User: A phenylalanine in a loop marks the site that this nanobody covers on a RES domain-containing protein from Photorhabdus.

The target sequence is MVKKKDHELQGTLEFPERLSISNYCIWKAGKPIYRLHHEALSAVQFNPGYGSGRFNPIKATGTLYGAGDFGTAAMETLFHDVGSPSEGLPFDYEGLNQKVYSVIEPVTDLVLVELSARTLRRWGFTKSQVIDSTADKYPFTQRLAAKIHNQHFEAQGLQWSSKQDDGIAVMLFEDRVNKNSLSVIIESKSVSESESAMEDIETIIDDLAMVPINIGGGDPDD

The starting nanobody is EVQLVESGGGLVQPGGSLRLSCAASGFTFSSAAMAWYRQAPGKGRELVAGILKDGLADYADSVKGRFTISRDNAKNTLYLQMNSLRPEDTAVYYCAAIQLLEVRKKIIDHWGQGTLVTVSS

Folding the sequences together gives this model.
Amino acid sequence: MVKKKDHELQGTLEFPERLSISNYCIWKAGKPIYRLHHEALSAVQFNPGYGSGRFNPIKATGTLYGAGDFGTAAMETLFHDVGSPSEGLPFDYEGLNQKVYSVIEPVTDLVLVELSARTLRRWGFTKSQVIDSTADKYPFTQRLAAKIHNQHFEAQGLQWSSKQDDGIAVMLFEDRVNKNSLSVIIESKSVSESESAMEDIETIIDDLAMVPINIGGGDPDD
Amino acid sequence: EVQLVESGGGLVQPGGSLRLSCAASGFTFSSAAMAWYRQAPGKGRELVAGILKDGLADYADSVKGRFTISRDNAKNTLYLQMNSLRPEDTAVYYCAAIQLLEVRKKIIDHWGQGTLVTVSS
């Protein structure tokens, strides 16, 4: 064979040279950011490059994920891998062990790139390619985030409508946000020991028609 | 009403230094993100360096370690210290101000007229 066909190489999504932005959204000072995370991490811990998510790692910067409300944060973390249809699928309460939630607030406004359908279409993409795609597309979405970061120094992060819920998800770039500008309102409160967090989670379990289970529940005095 | 006036450009030999200044008026300087862009002949404008209102700065890879952006909010002035200049740094350098207007979350970019930097032996 003399050479590979160009369409095989073009099967990889390509970006325009410039990701132009005409509008940003503002995450107002004092607007809470909800995070569910491992108890070993702090409320304001940026991920320096571990693991692989929709928009991380980015070589140039650390990243911090959050949501506009607890339910969205829970859907993006605890329920992220729940299949569709969800009815009858198990929810293991042991998955809440070592899980905490935190609430942080910026003390100054954050300038975010909103990954709306219009903005993505401006660049030649759809929400299904970027926001609603599965993990096999993360190399592409990570490159998109890196390109936004590289081309738009004024962008302090990304904002989008959660794939898992209708709520707002956000990711902050470590090199664009002073850590002193993130005020901690709730620091690492145990999910399983919080009545309000458990009520919210149980509401989500009921809404998804899942079956709660507890693999470690052999205690006769429950 | 917004004015951005660049100065400090000129002819310099490779390895030399220049300091660009941008005098700003007609907006609240301390609340704006500020940047230097450049445009070489036959190329589009590219970001050289940007600085947020709180002083966090970012640089193009091609200038990291050689250029320093700074701002003086008391004097409404943006600076670019350019060291170890190379022929590929030859361009018109533009000062830019990035204001966010809350109405429909609109960003308004303001641009200066540019100052020419020529790096040639």

How do they meet?

Advisor: That phenylalanine, the target's F153, is surrounded by the binder's A33, A35, L47, L52 and I98. The binder's CDR2 loop lies along target residues R176 to N178, while CDR3 reaches the target's Y24 and I26. Numbering is sequential along each chain, with no antibody scheme applied. All structures and outcomes here come from computer prediction rather than measurement.

User: The first trial is D54Q, in CDR2. What happens?

Advisor: D54Q is predicted to bind far more weakly, so the starting design remains the current lead. The aspartate hydrogen-bonds to the target's N178, whereas the glutamine variant cannot be placed reliably on the target. A short, charged side chain may suit that bond better than a longer, neutral one.

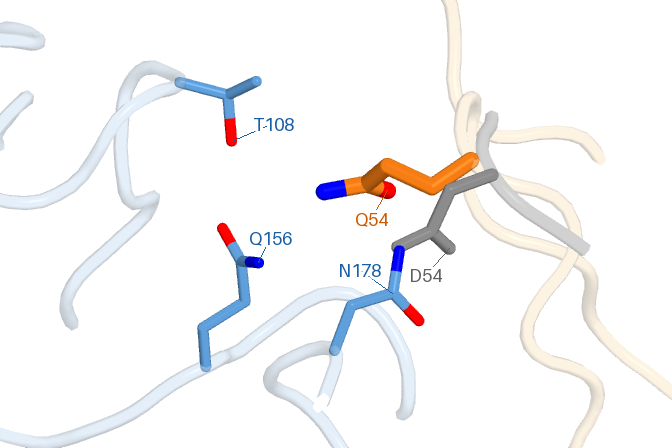
D54Q is shown with target residues T108, Q156 and N178, with the old side chain gray, the new one orange and the target blue. The close-ups each come from a single predicted structure, whose polar contacts are dashed; the text follows the consensus of the predictions, so the two can differ.

User: What about K105G, in CDR3?

Advisor: K105G is expected to reduce affinity and is dropped. The backbone hydrogen bond to the target's Y24 survives, but glycine has no side chain to rest against that tyrosine. The binder's L100 shifts from target I26 to Y24, and its I107 picks up target I21 and S22. These contacts apparently do not offset the lost packing or glycine's added flexibility.

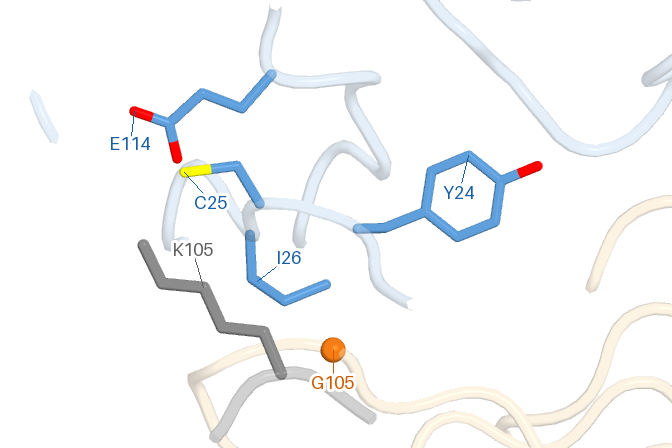
K105G is shown with target residues Y24, C25 and I26.

User: How does A33H+K105W fare, across CDR1 and CDR3?

Advisor: The pair is predicted to be severely damaging and is discarded. In the current lead, A33 touches the target's F153 and K105 meets its Y24, but the variant has no dependable binding geometry. Both side chains grow, so crowding is plausible, though neither mutation can be blamed alone.

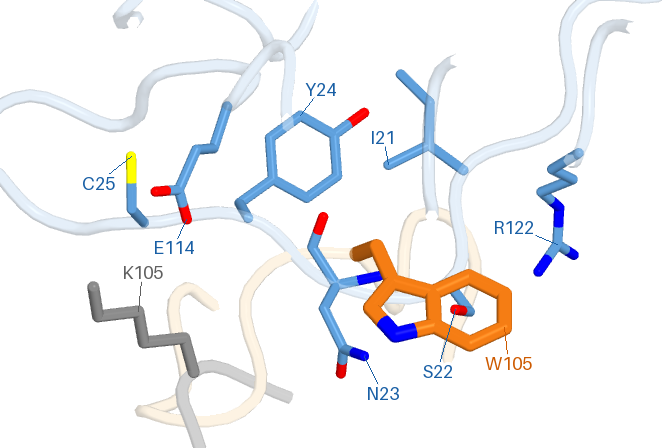
K105W is overlaid on the earlier design's pose, near target residues S22, N23 and Y24.

User: And I107D, in CDR3?

Advisor: I107D is predicted to diminish binding greatly, leaving the current lead unchanged. Isoleucine lies against the target's Y24, and with aspartate the arrangement of the complex becomes uncertain. A short carboxylate probably offers the ring too little surface.

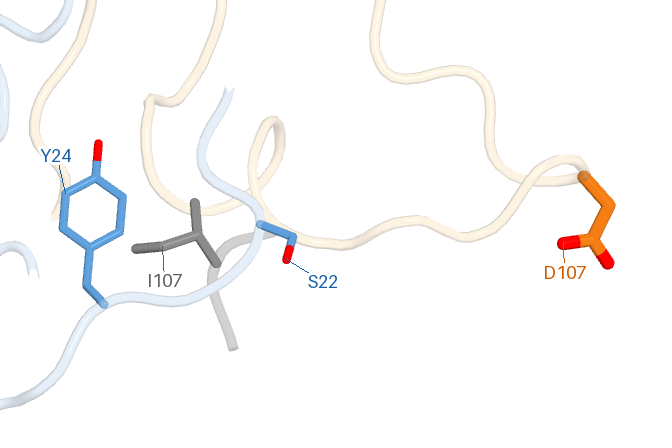
I107D is overlaid on the earlier design's pose, beside target residues S22 and Y24.

User: What does I107R do at the same position?

Advisor: I107R is predicted to bind more tightly and becomes the current lead. Arginine keeps the packing against the target's Y24, hydrogen-bonds to Y24 and H152, and forms a salt bridge with E154, while its backbone pairs with that of target S22. The binder's L100 also trades target I26 for Y24. Arginine seems to suit this mixed surface because its long stem covers the ring and its charged tip reaches polar partners.

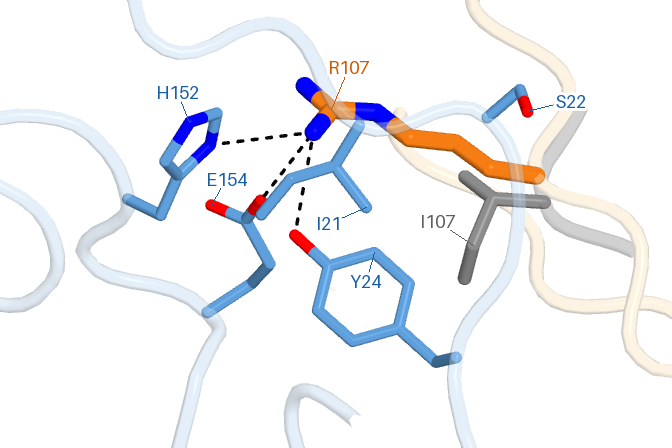
I107R is shown with target residues S22, Y24, H152 and E154.

User: How does L56S, in CDR2, compare?

Advisor: L56S is far inferior by the score and is not kept. Leucine spans the target's R176, V177 and N178, while the serine variant yields no trustworthy placement. Serine is probably too small and polar to cover that stretch of loop.

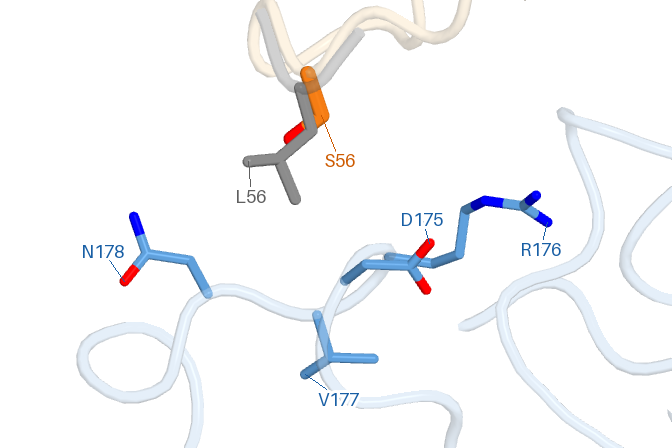
L56S is shown with target residues D175, R176, V177 and N178.

User: What comes of L100I, in CDR3?

Advisor: L100I is expected to enhance affinity, and it joins I107R in the current lead. Both isomers touch the target's Y24 and V111. Elsewhere, the binder's R104 gains a backbone hydrogen bond to target N23, and its K105 stops resting on target Y24. Branching closer to the backbone may adjust the loop favorably, but the mutated residue's own contacts do not explain the gain.

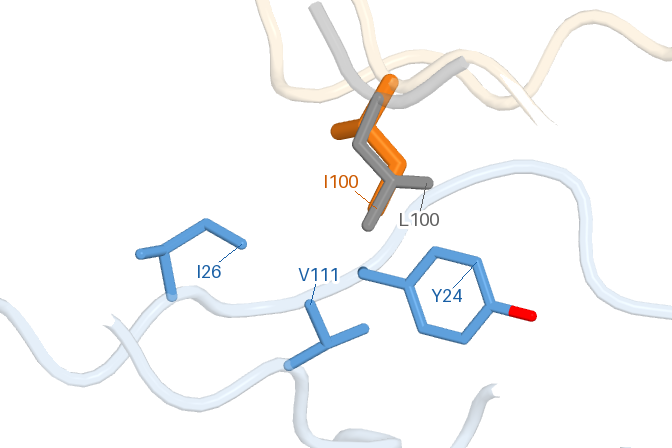
L100I is shown with target residues Y24, I26 and V111.

User: What about E102R, also in CDR3?

Advisor: Much weaker binding is predicted for E102R, so glutamate stays. E102 forms a salt bridge with the target's K28 in the starting design but has no consistent partner in the current lead. Arginine touches the target's D109 and makes a salt bridge with it, yet also brings positive charge close to K28. That repulsion may outweigh the new pairing.

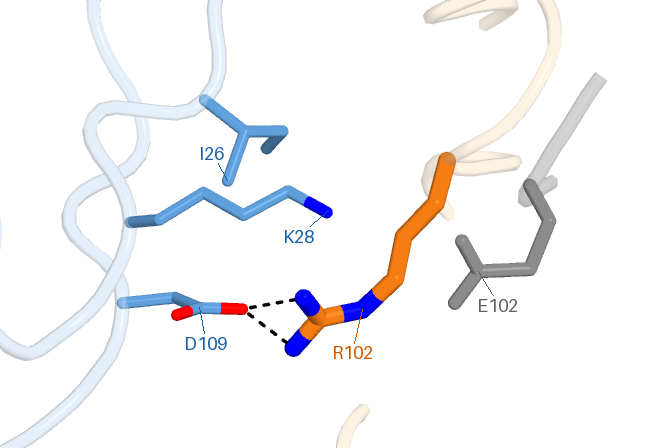
E102R is shown with target residues I26, K28 and D109.

User: How does L56T+K105L turn out?

Advisor: This combination is expected to reduce affinity sharply and is set aside. T56 keeps the target's R176 but loses V177 and N178, and the hydrogen bond from binder D54 to N178 disappears. L105 retains the backbone bond to target Y24 and extends its packing from I26 to Y24 and C25 as well. The thinner CDR2 contact could be costly, but this trial cannot separate the mutations.

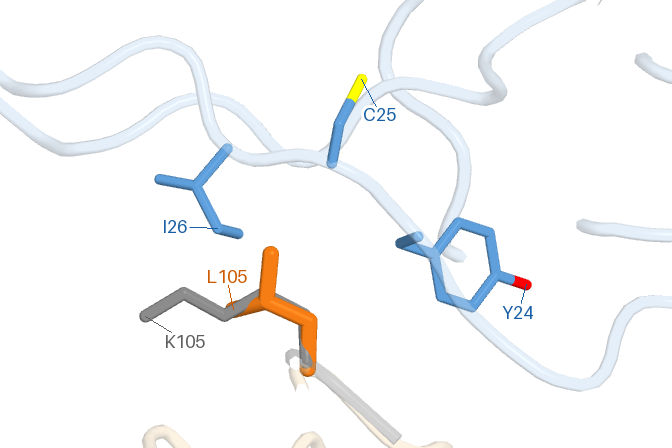
K105L is shown with target residues Y24, C25 and I26.

User: And K105I by itself?

Advisor: K105I is predicted to be highly damaging, so lysine remains. Like leucine, isoleucine preserves the backbone bond and lies against the target's Y24, C25 and I26, where lysine's side chain meets only I26. The contacts do not account for the loss, but they show that broader hydrophobic contact need not improve a prediction.

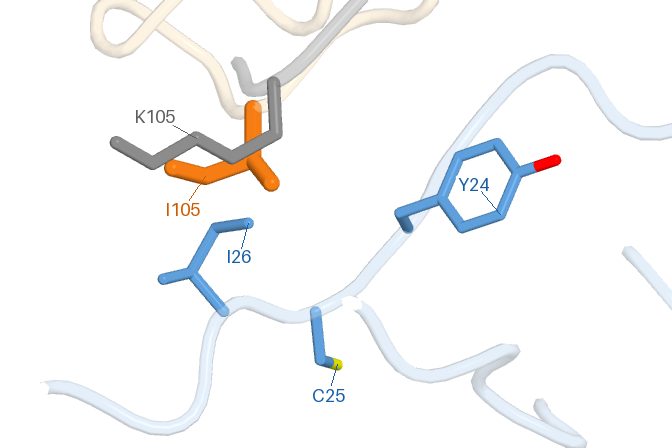
K105I is shown with target residues Y24, C25 and I26.

User: What happens with K53H+D54Q, in CDR2?

Advisor: Together they are predicted to diminish binding, and neither is carried forward. K53 only grazes the target's D109, and histidine similarly skims T108 and D109. Q54 exchanges the hydrogen bond to target N178 for one to the backbone of R176. Losing the N178 bond would fit the earlier D54Q result, although both the background and the accompanying mutation differ here.

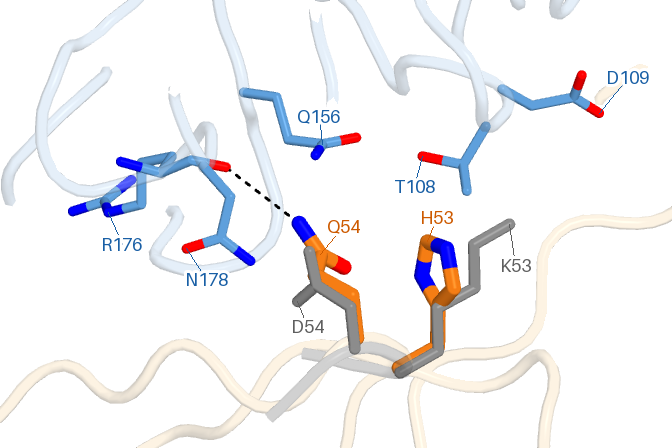
K53H+D54Q is shown with target residues T108, D109, R176 and N178.

User: What is the effect of I51G, in the same loop?

Advisor: By the score, I51G is inferior, and the current lead stands. Either residue makes only marginal contact with the target's F153, and the binder's D58 gains a contact with that ring. Direct contacts explain little here, so isoleucine may instead support the shape of CDR2.

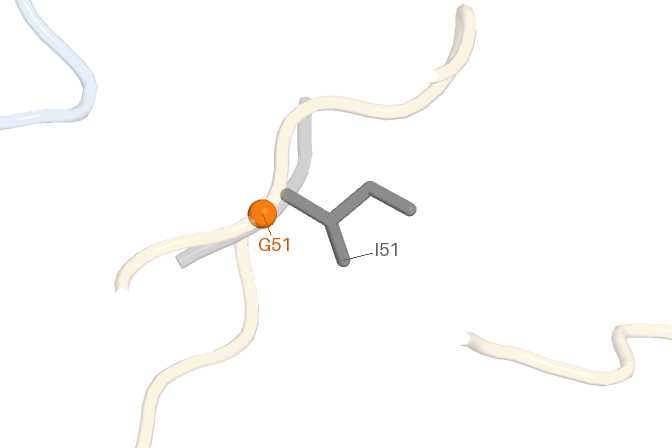
I51G is shown with no target residue close enough to be drawn.

User: How about A33P+D58I, in CDR1 and CDR2?

Advisor: A33P+D58I is predicted to boost binding, and both mutations enter the current lead. Proline keeps alanine's contact with the target's F153 and adds E154. I58 gives up aspartate's salt bridge with target R176 and rests against that residue instead, also removing a negative charge near target D175. The binder's K105 regains its packing against target Y24. Fuller packing and reduced repulsion could both help, but neither mutation is tested alone.

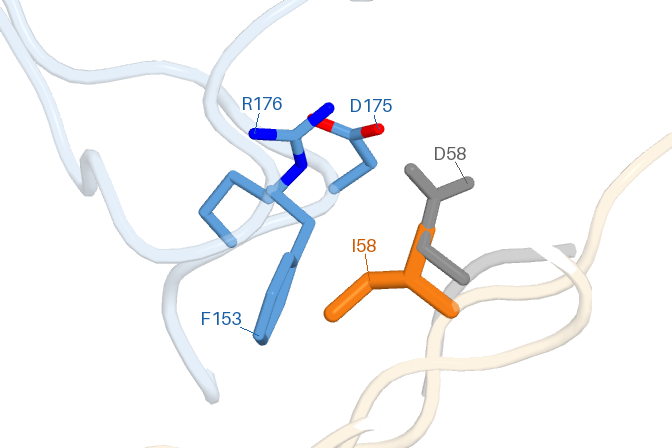
D58I is shown with target residues F153, D175 and R176.

User: What does R107D do, back in CDR3?

Advisor: R107D is predicted to bind far more weakly, so arginine is retained. Despite sitting near the target's positive R18, arginine engages S22, Y24, H152 and E154. Aspartate again leaves the complex without a reliable arrangement. It probably lacks the necessary reach and may be repelled by E154.

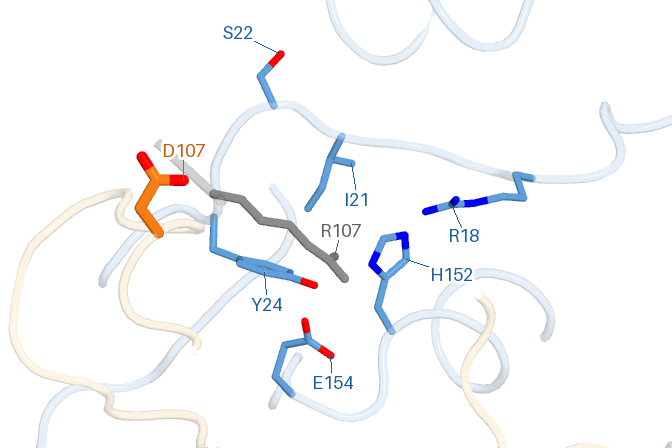
R107D is shown with target residues R18, S22, Y24, H152 and E154.

User: And I98V, in CDR3?

Advisor: I98V is predicted to be tolerated, with essentially no change, and the current lead keeps isoleucine. Both residues contact the target's F153 and E154, suggesting that isoleucine's extra carbon contributes little.

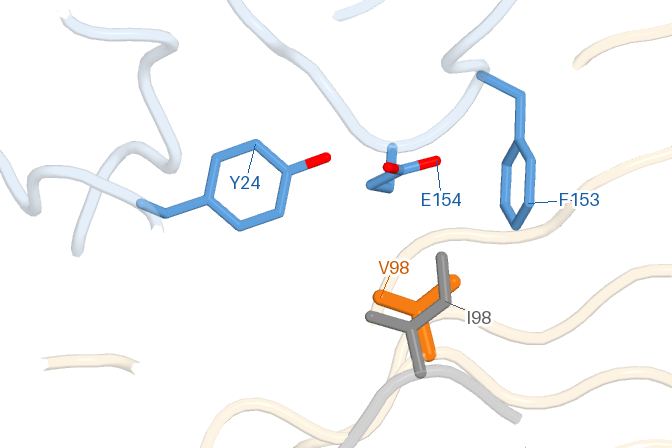
I98V is shown with target residues Y24, F153 and E154.

User: Which design is best overall?

Advisor: The best is A33P+D58I+L100I+I107R, which has a confidently modelled interface and is predicted to bind far more tightly than the starting nanobody.

Its sequence is EVQLVESGGGLVQPGGSLRLSCAASGFTFSSAPMAWYRQAPGKGRELVAGILKDGLAIYADSVKGRFTISRDNAKNTLYLQMNSLRPEDTAVYYCAAIQILEVRKKRIDHWGQGTLVTVSS

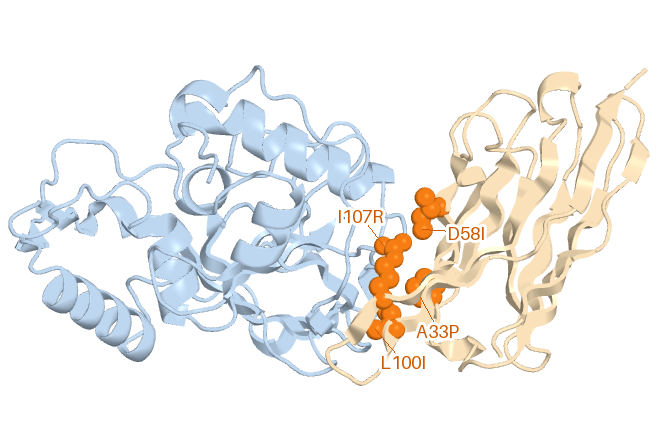
The whole final complex is shown with the target pale blue, the binder pale orange and the side chains that differ from the start as orange spheres.

User: What does this target want from a binder?

Advisor: The predictions favor a nonpolar pocket around the target's F153, formed by binder positions 33, 35, 47, 52 and 98, with isoleucine or valine at 98. Along target R176 to N178, they favor the binder's hydrogen-bonding D54 and hydrophobic L56, plus I58 when introduced together with P33. Around target Y24, they favor isoleucine at binder position 100, lysine at 105, and arginine at 107, which combines packing with polar bonds to the target's H152 and E154.

In the binder, they argue against aspartate at 107, arginine at 102, glutamine at 54, a small polar residue at 56 and glycine at 51. They also disfavor replacing K105 with glycine or a hydrophobic residue such as isoleucine, even when the replacement touches more of the target.